A tyrosine on a helix of the Methanomicrobiales nucleotidyltransferase is the landmark of this site, which also offers leucines, phenylalanines and several acidic residues. The binder is a 120-residue nanobody. All structures and changes in binding described here are computed predictions, not laboratory measurements.

Target sequence: MVGPRTVQEHKRRLESELQVFVDHWSRDPSIKKIILFGSVARGDVHRSSDLDLIIIQETDKKFLSRLEPFYRDARIAMDILVYTPEEFAAMMEGVFLKNALRDGVVIYEAGTGKRRKQMAETSGA

Starting nanobody: DVQLVESGGGLVQAGGSLGLSCAASGTISRINFMGWYRQAPGKQREMVATSSRSGFTPYADSAKGRFTISRDNAKNTVYLQMNSLKPEDTAVYYCNYLRLRAGYGVEDYWGQGTQVTVSS

The two are predicted to dock like this:
Amino acid sequence: MVGPRTVQEHKRRLESELQVFVDHWSRDPSIKKIILFGSVARGDVHRSSDLDLIIIQETDKKFLSRLEPFYRDARIAMDILVYTPEEFAAMMEGVFLKNALRDGVVIYEAGTGKRRKQMAETSGA
Amino acid sequence: DVQLVESGGGLVQAGGSLGLSCAASGTISRINFMGWYRQAPGKQREMVATSSRSGFTPYADSAKGRFTISRDNAKNTVYLQMNSLKPEDTAVYYCNYLRLRAGYGVEDYWGQGTQVTVSS
């Protein structure tokens, strides 16, 4: 399989695969929010860029046990962290989440009727 | 092939401190989580702390405030500073590296363990 030939090809693929991922997981009622952060959220995409995601999920699984289903479903390189709503609320003012959320983009949120536009508006089609 | 080697374990009095380190013997790239687990005799292995590539460092409740994890991505090395040690911290401590691949697979790498014994 040949990797992306240009940064623009890679950006389009990241945006397309993110939409597929979000479309799949937004159907799971335990998923409350998905936040894109890092370089892709800033629009600063390179050929080696990954999708950095924070997922807010209602779950009684321990932190690392939450990750496998998301990575099994993913079609492209992702770095995924999964918080419960309680953990997210408790850690929002910590250095890590404060920095991640500064440039973060909420791309899915359950129960608001709101779905932010996917990265497609930045891809140019 | 990659092997993880722990060091820094030993015998220490309650209230004392130990620093653990773990290094890879080969080259591995893009380790999502570098962390520490422990297992006391007759108990299940439990996570003590882990450090994500993006900088998130969750701790077990029993470790919060006493233990500090750090990692050196250039050396593929993870450290655990353990302070205010208690007899219940006695266990074999295992280093764990997780690499997570899109589409399939968690790749676990485990060390052979280092004994920590805290005497009262």
């Amino acid at each position: 399989m040949v990797g992306p030939r240009t940064v623009q090809e890679h950006k389009r693929r990241l945006e397309s695969e993110l939409q597929v991922f979000v479309d799949h997981w937004s159907r799971d009622p335990s998923i409350k929010k998905i936040i894109l952060f890092g370089s892709v959220a800033r629009g600063d995409v390179h050929r080696s860029s990954d999708l950095d995601l924070i997922i807010i999920q209602e779950t009684d699984k321990k932190f690392l046990s939450r990750l496998e289903p998301f990575y099994r479903d993913a079609r492209i390189a992702m770095d995924i962290l999964v918080y419960t709503p309680e953990e997210f609320a408790a850690m929002m003012e910590g250095v890590f989440l404060k920095n991640a959320l500064r440039d973060g983009v909420v791309i899915y949120e359950a129960g608001t009727g709101k779905r932010r536009k996917q990265m497609a508006e930045t891809s140019g089609a | 092939d990659v092997q993880l080697v722990e060091s820094g374990g030993g015998l220490v009095q309650a209230g004392g401190s130990l620093g653990l380190s773990c290094a890879a013997s080969g080259t591995i790239s893009r380790i999502n989580f570098m962390g520490w687990y422990r297992q006391a005799p007759g108990k299940q292995r439990e996570m003590v702390a882990t450090s994500s590539r993006s900088g998130f460092t969750p701790y077990a409740d029993s470790a919060k405030g006493r233990f500090t994890i750090s990692r050196d991505n250039a050396k593929n090395t993870v450290y655990l500073q353990m302070n205010s040690l208690k007899p219940e911290d006695t266990a074999v401590y295992y280093c764990n590296y997780l690499r997570l691949r899109a589409g399939y697979g968690v790749e676990d790498y485990w060390g052979q363990g280092t004994q920590v014994t805290v005497s009262s």

Numbering is sequential along each chain, not by an antibody scheme. At the start, the binder's CDR3 lies against that tyrosine, target Tyr71, while CDR1 and CDR2 cover a hydrophobic patch including target Phe63, Leu64, Leu67 and Leu81. Each step mutates the current lead, initially the starting nanobody.

The first step, Ala102→Leu in CDR3, is predicted to perform on par with the current lead. Alanine touches target Ala74 and Ile76, and leucine adds Arg75 in the same loop. Binder Asn32 also gains a hydrogen bond to the backbone of target Met78, and binder Tyr37 meets target Leu64. These additions bring no evident benefit, and alanine stays.

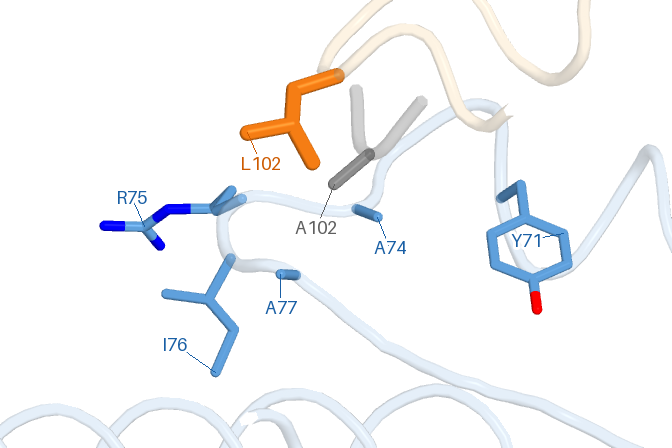
Ala102→Leu, with the old side chain gray, the new one orange, and target Tyr71, Ala74, Arg75, Ile76 and Ala77 blue. Dashes in these pictures mark polar contacts in a single prediction; the description keeps to bonds found in a majority of the models.

Compared with the current lead, the binder carrying Ser52→Val in CDR2 shows a large loss of predicted affinity. Serine only grazes target Leu81, and with valine the binder cannot be placed reliably. A branched side chain may not fit here, or the hydroxyl may support the loop.

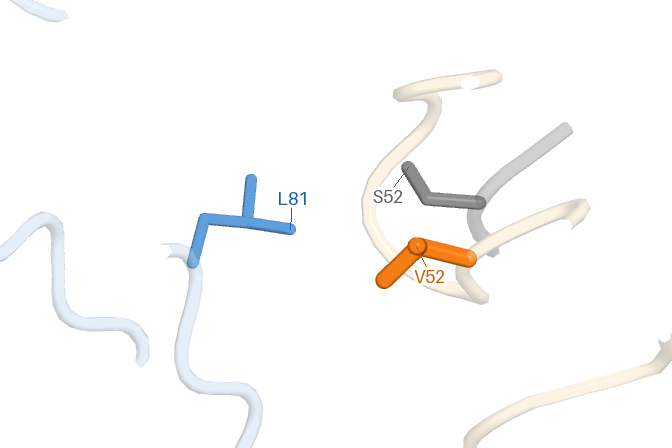
Ser52→Val beside target Leu81.

For Tyr104→Asn in CDR3, we'd expect binding to match the current lead's. Tyrosine skims target Tyr71, and asparagine makes similarly faint contact with target Arg72. The ring appears to contribute little, and the mutation is not adopted.

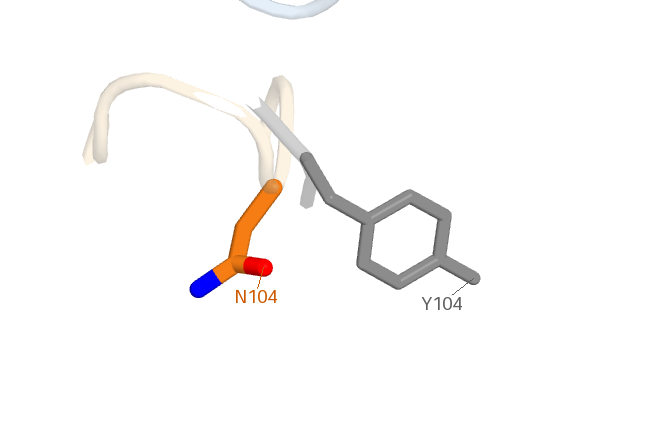
Tyr104→Asn, with no target residue close enough to draw.

The Gly103→Phe variant is predicted to perform far worse than the current lead. This CDR3 glycine hydrogen-bonds through its backbone to the backbones of target Tyr71 and Ala74. Phenylalanine leaves the binding mode uncertain, perhaps because its ring obstructs that close approach.

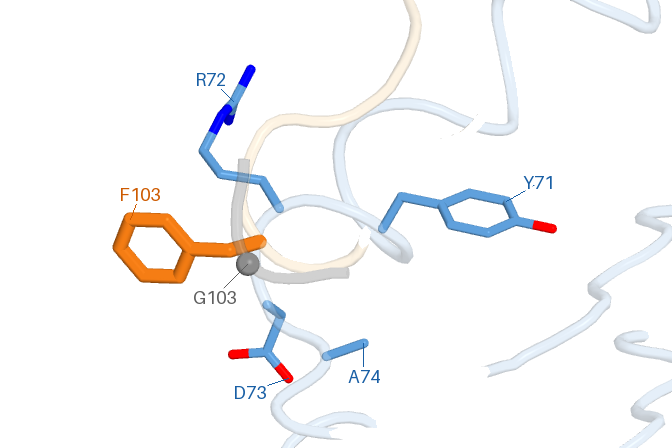
Gly103→Phe laid onto the earlier design's pose, with target Tyr71, Arg72, Asp73 and Ala74.

With Asn32→Asp in CDR1, modelled affinity falls below the current lead's. Asparagine hydrogen-bonds to Asp79 on a target strand, whereas the variant has no dependable placement. Setting one carboxylate beside another plausibly turns attraction into repulsion.

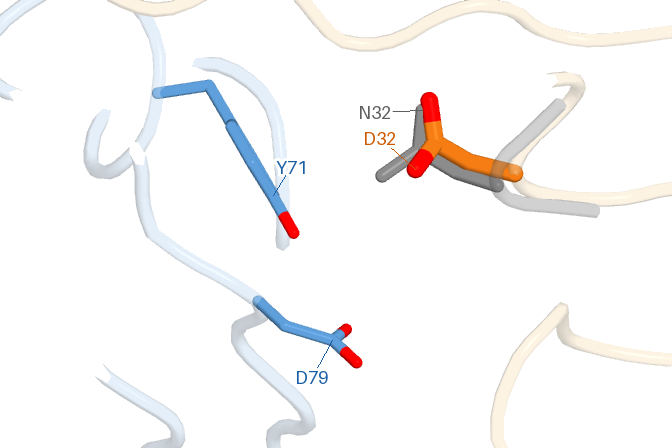
Asn32→Asp near target Tyr71 and Asp79.

For Gly55→Ile in CDR2, we'd expect weaker binding than the current lead's. Glycine just brushes target Phe96. The isoleucine complex is too uncertain to interpret, though a bulky, branched side chain could crowd this edge of the site.

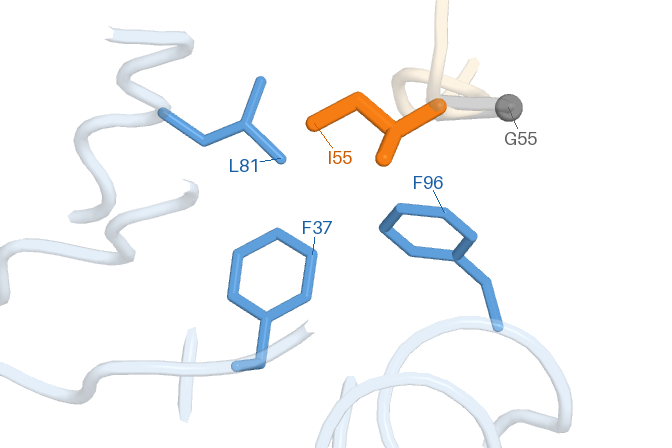
Gly55→Ile with target Phe37, Leu81 and Phe96.

The Leu100→Asp variant performs worse than the current lead in prediction. This CDR3 leucine rests against target Tyr71, and no trustworthy arrangement emerges with aspartate. The likely cost is trading a hydrophobic contact for a charge that prefers water.

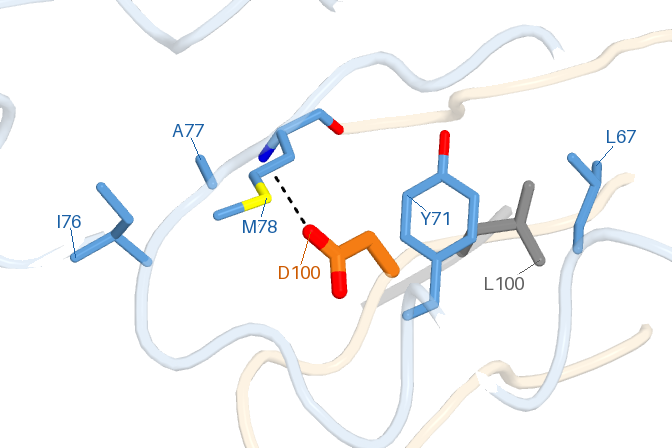
Leu100→Asp among target Leu67, Tyr71, Ile76, Ala77 and Met78.

Relative to the current lead, Pro58→Ala in CDR2 leaves predicted affinity about unchanged. Proline lies against target Phe63, while alanine holds no consistent contact. The proline contact seems dispensable, but removing it gains nothing, so the lead stands.

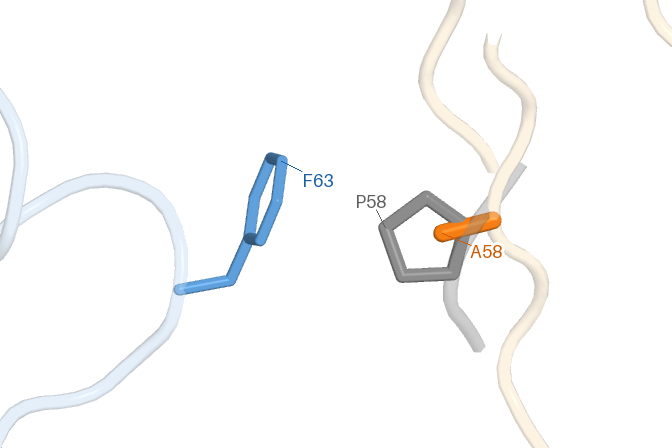
Pro58→Ala beside target Phe63.

For Asn32→Pro, expected binding is weaker than the current lead's. Proline lacks the amide that bonds to target Asp79 and also constrains the CDR1 backbone. Either could matter, and the variant's position on the target is too doubtful to separate them.

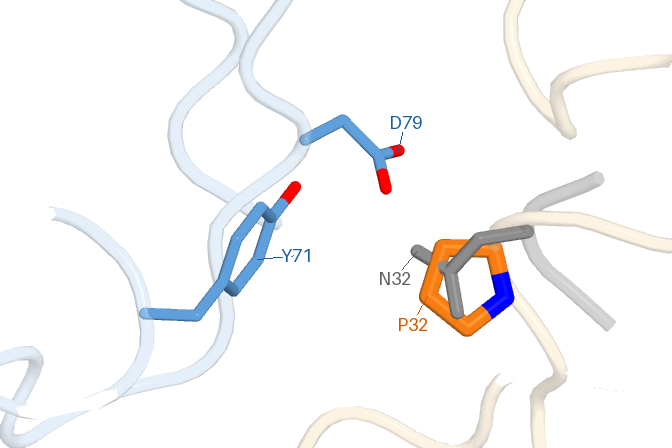
Asn32→Pro near target Tyr71 and Asp79.

The Val106→Ala variant, in CDR3, is predicted to outperform the current lead. Both side chains touch Glu68 on the target helix, and binder Asn32 gains a hydrogen bond to target Tyr71. The smaller residue may let the loop settle more comfortably against the helix. This variant becomes the current lead.

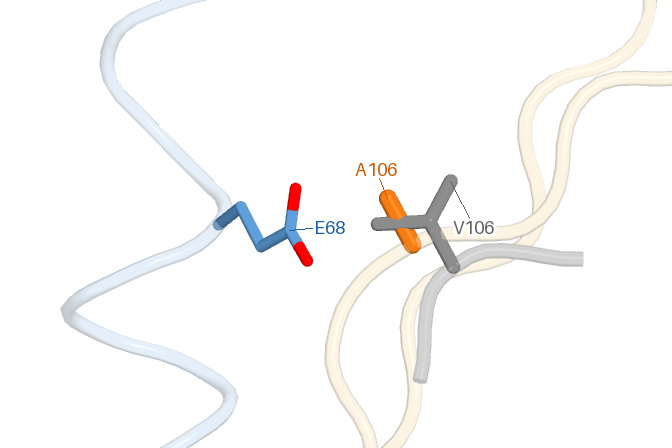
Val106→Ala beside target Glu68.

Compared with that lead, the binder adding Pro58→His shows a large gain in predicted affinity. Histidine meets target Phe63 as proline does, but the surrounding interface shifts. Binder Ile31 picks up target Tyr71 and Asp79, and framework Met47 reaches target Leu64. Meanwhile, binder Asn32 loses its bond to target Tyr71, and binder Phe33 and Ser54 leave target Phe63 and Phe96, respectively.

Since proline and alanine fare alike, an aromatic ring may be the better partner for Phe63, although the wider rearrangement could matter as much. His58 joins Ala106 in the current lead.

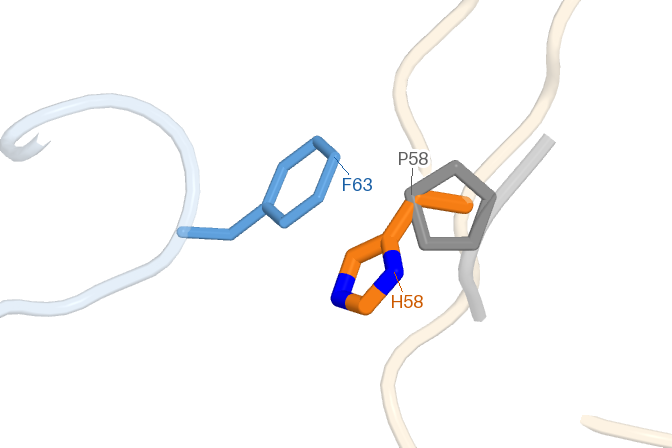
Pro58→His beside target Phe63.

For Gly55→Pro, we'd expect binding on par with the current lead's. Glycine's faint touch on target Phe96 gives way to no lasting contact. Binder Phe33 regains target Phe63, while binder Ser54 loses a hydrogen bond to target Asp79. Compact proline may suit this loop more readily than isoleucine, but it is not carried forward.

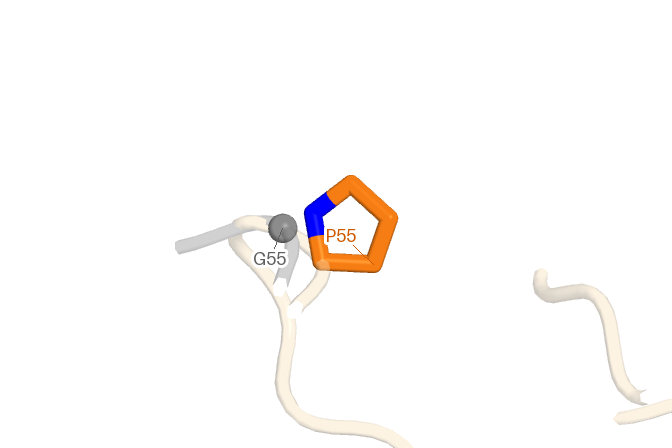
Gly55→Pro, with no target residue near enough to show.

The Ala106→Arg variant is predicted to do worse than the current lead. Both residues contact target Glu68, but alanine's backbone hydrogen bond to it is replaced by a bond from arginine to the backbone of target Leu64. No salt bridge appears despite the opposite charges. Together with valine's result, this suggests that small size matters most here.

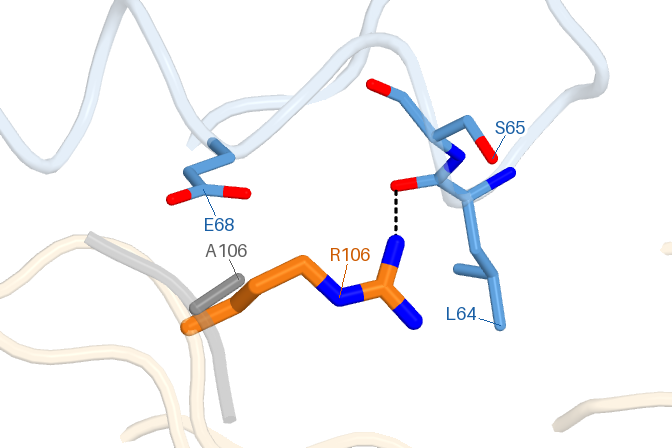
Ala106→Arg with target Leu64, Ser65 and Glu68.

Against the current lead, the binder carrying Gly103→Val shows a steep drop in computed affinity. The backbone hydrogen bonds to target Tyr71 and Ala74 persist, so the contacts do not explain it. Strain from branching next to the backbone is one possibility.

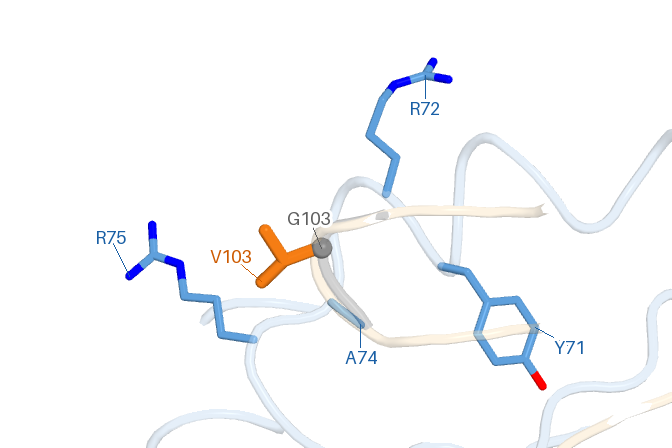
Gly103→Val with target Tyr71, Arg72, Ala74 and Arg75.

For Leu100→Met, we'd expect much weaker binding than the current lead's. Both side chains sit against target Leu67 and Tyr71, leaving no lost contact to blame. With aspartate also unfavorable, the position may need leucine's shape as well as its hydrophobicity.

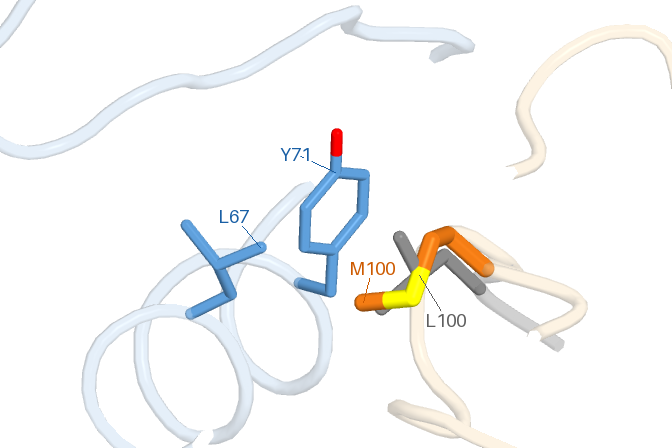
Leu100→Met beside target Leu67 and Tyr71.

The Gly103→Arg variant is predicted to perform about as well as the current lead. It retains the backbone bonds to target Tyr71 and Ala74 and adds contact with target Arg75, whose like charge may offset any benefit. Glycine stays, but is evidently not essential. Arginine's slender, flexible chain may find room where valine and phenylalanine cannot.

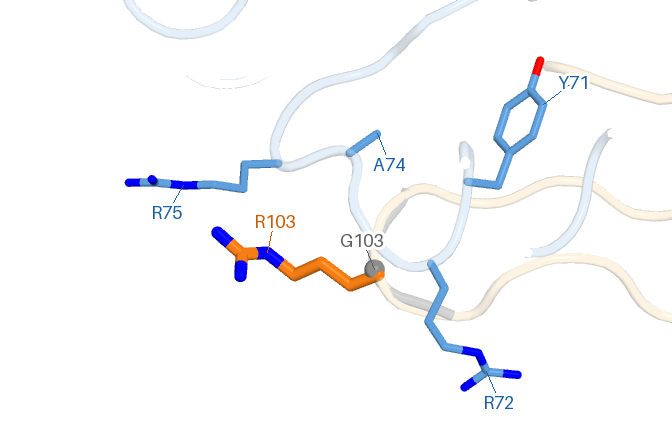
Gly103→Arg with target Tyr71, Arg72, Ala74 and Arg75.

The best design overall carries Pro58→His and Val106→Ala. Its interface is confidently modelled, and its predicted binding is far better than the starting nanobody's.

Final nanobody: DVQLVESGGGLVQAGGSLGLSCAASGTISRINFMGWYRQAPGKQREMVATSSRSGFTHYADSAKGRFTISRDNAKNTVYLQMNSLKPEDTAVYYCNYLRLRAGYGAEDYWGQGTQVTVSS

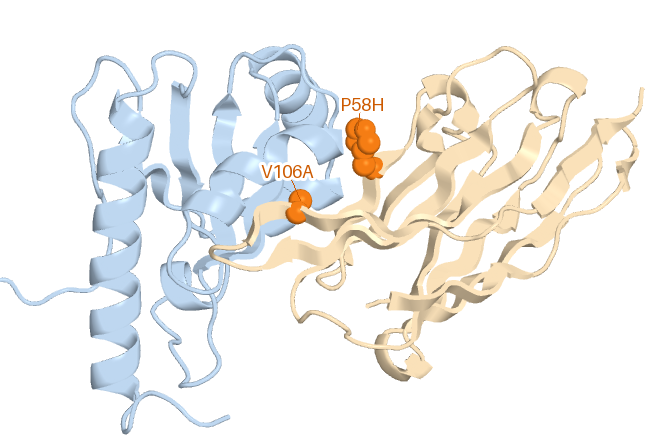
The final complex, target pale blue and binder pale orange, with binder His58 and Ala106 as orange spheres.

For this target, the predictions favor a closely fitted, largely hydrophobic surface. Binder Phe33 covers target Leu64, Leu67 and Leu81, binder Phe56 covers target Leu81 and Phe96, and binder Met47, Thr50 and Leu98 gather around target Leu64. At the polar edge, binder Arg30 forms a salt bridge with target Asp50, and binder Ser54 bonds to target Asp79. These roles rest on the modelled structure alone.

Among the mutated positions, the predictions favor histidine at 58 against target Phe63, leucine at 100 against target Leu67 and Tyr71, and a small alanine at 106 beside target Glu68. Position 103 supplies backbone hydrogen bonds and accepts glycine or arginine, while 102 and 104 tolerate the substitutions tried. Serine is preferred at 52, as is asparagine at 32, although its starting hydrogen bond is absent from the final interface. The predictions argue against valine at 52, isoleucine at 55, aspartate or proline at 32, aspartate or methionine at 100, valine or phenylalanine at 103, and larger side chains at 106.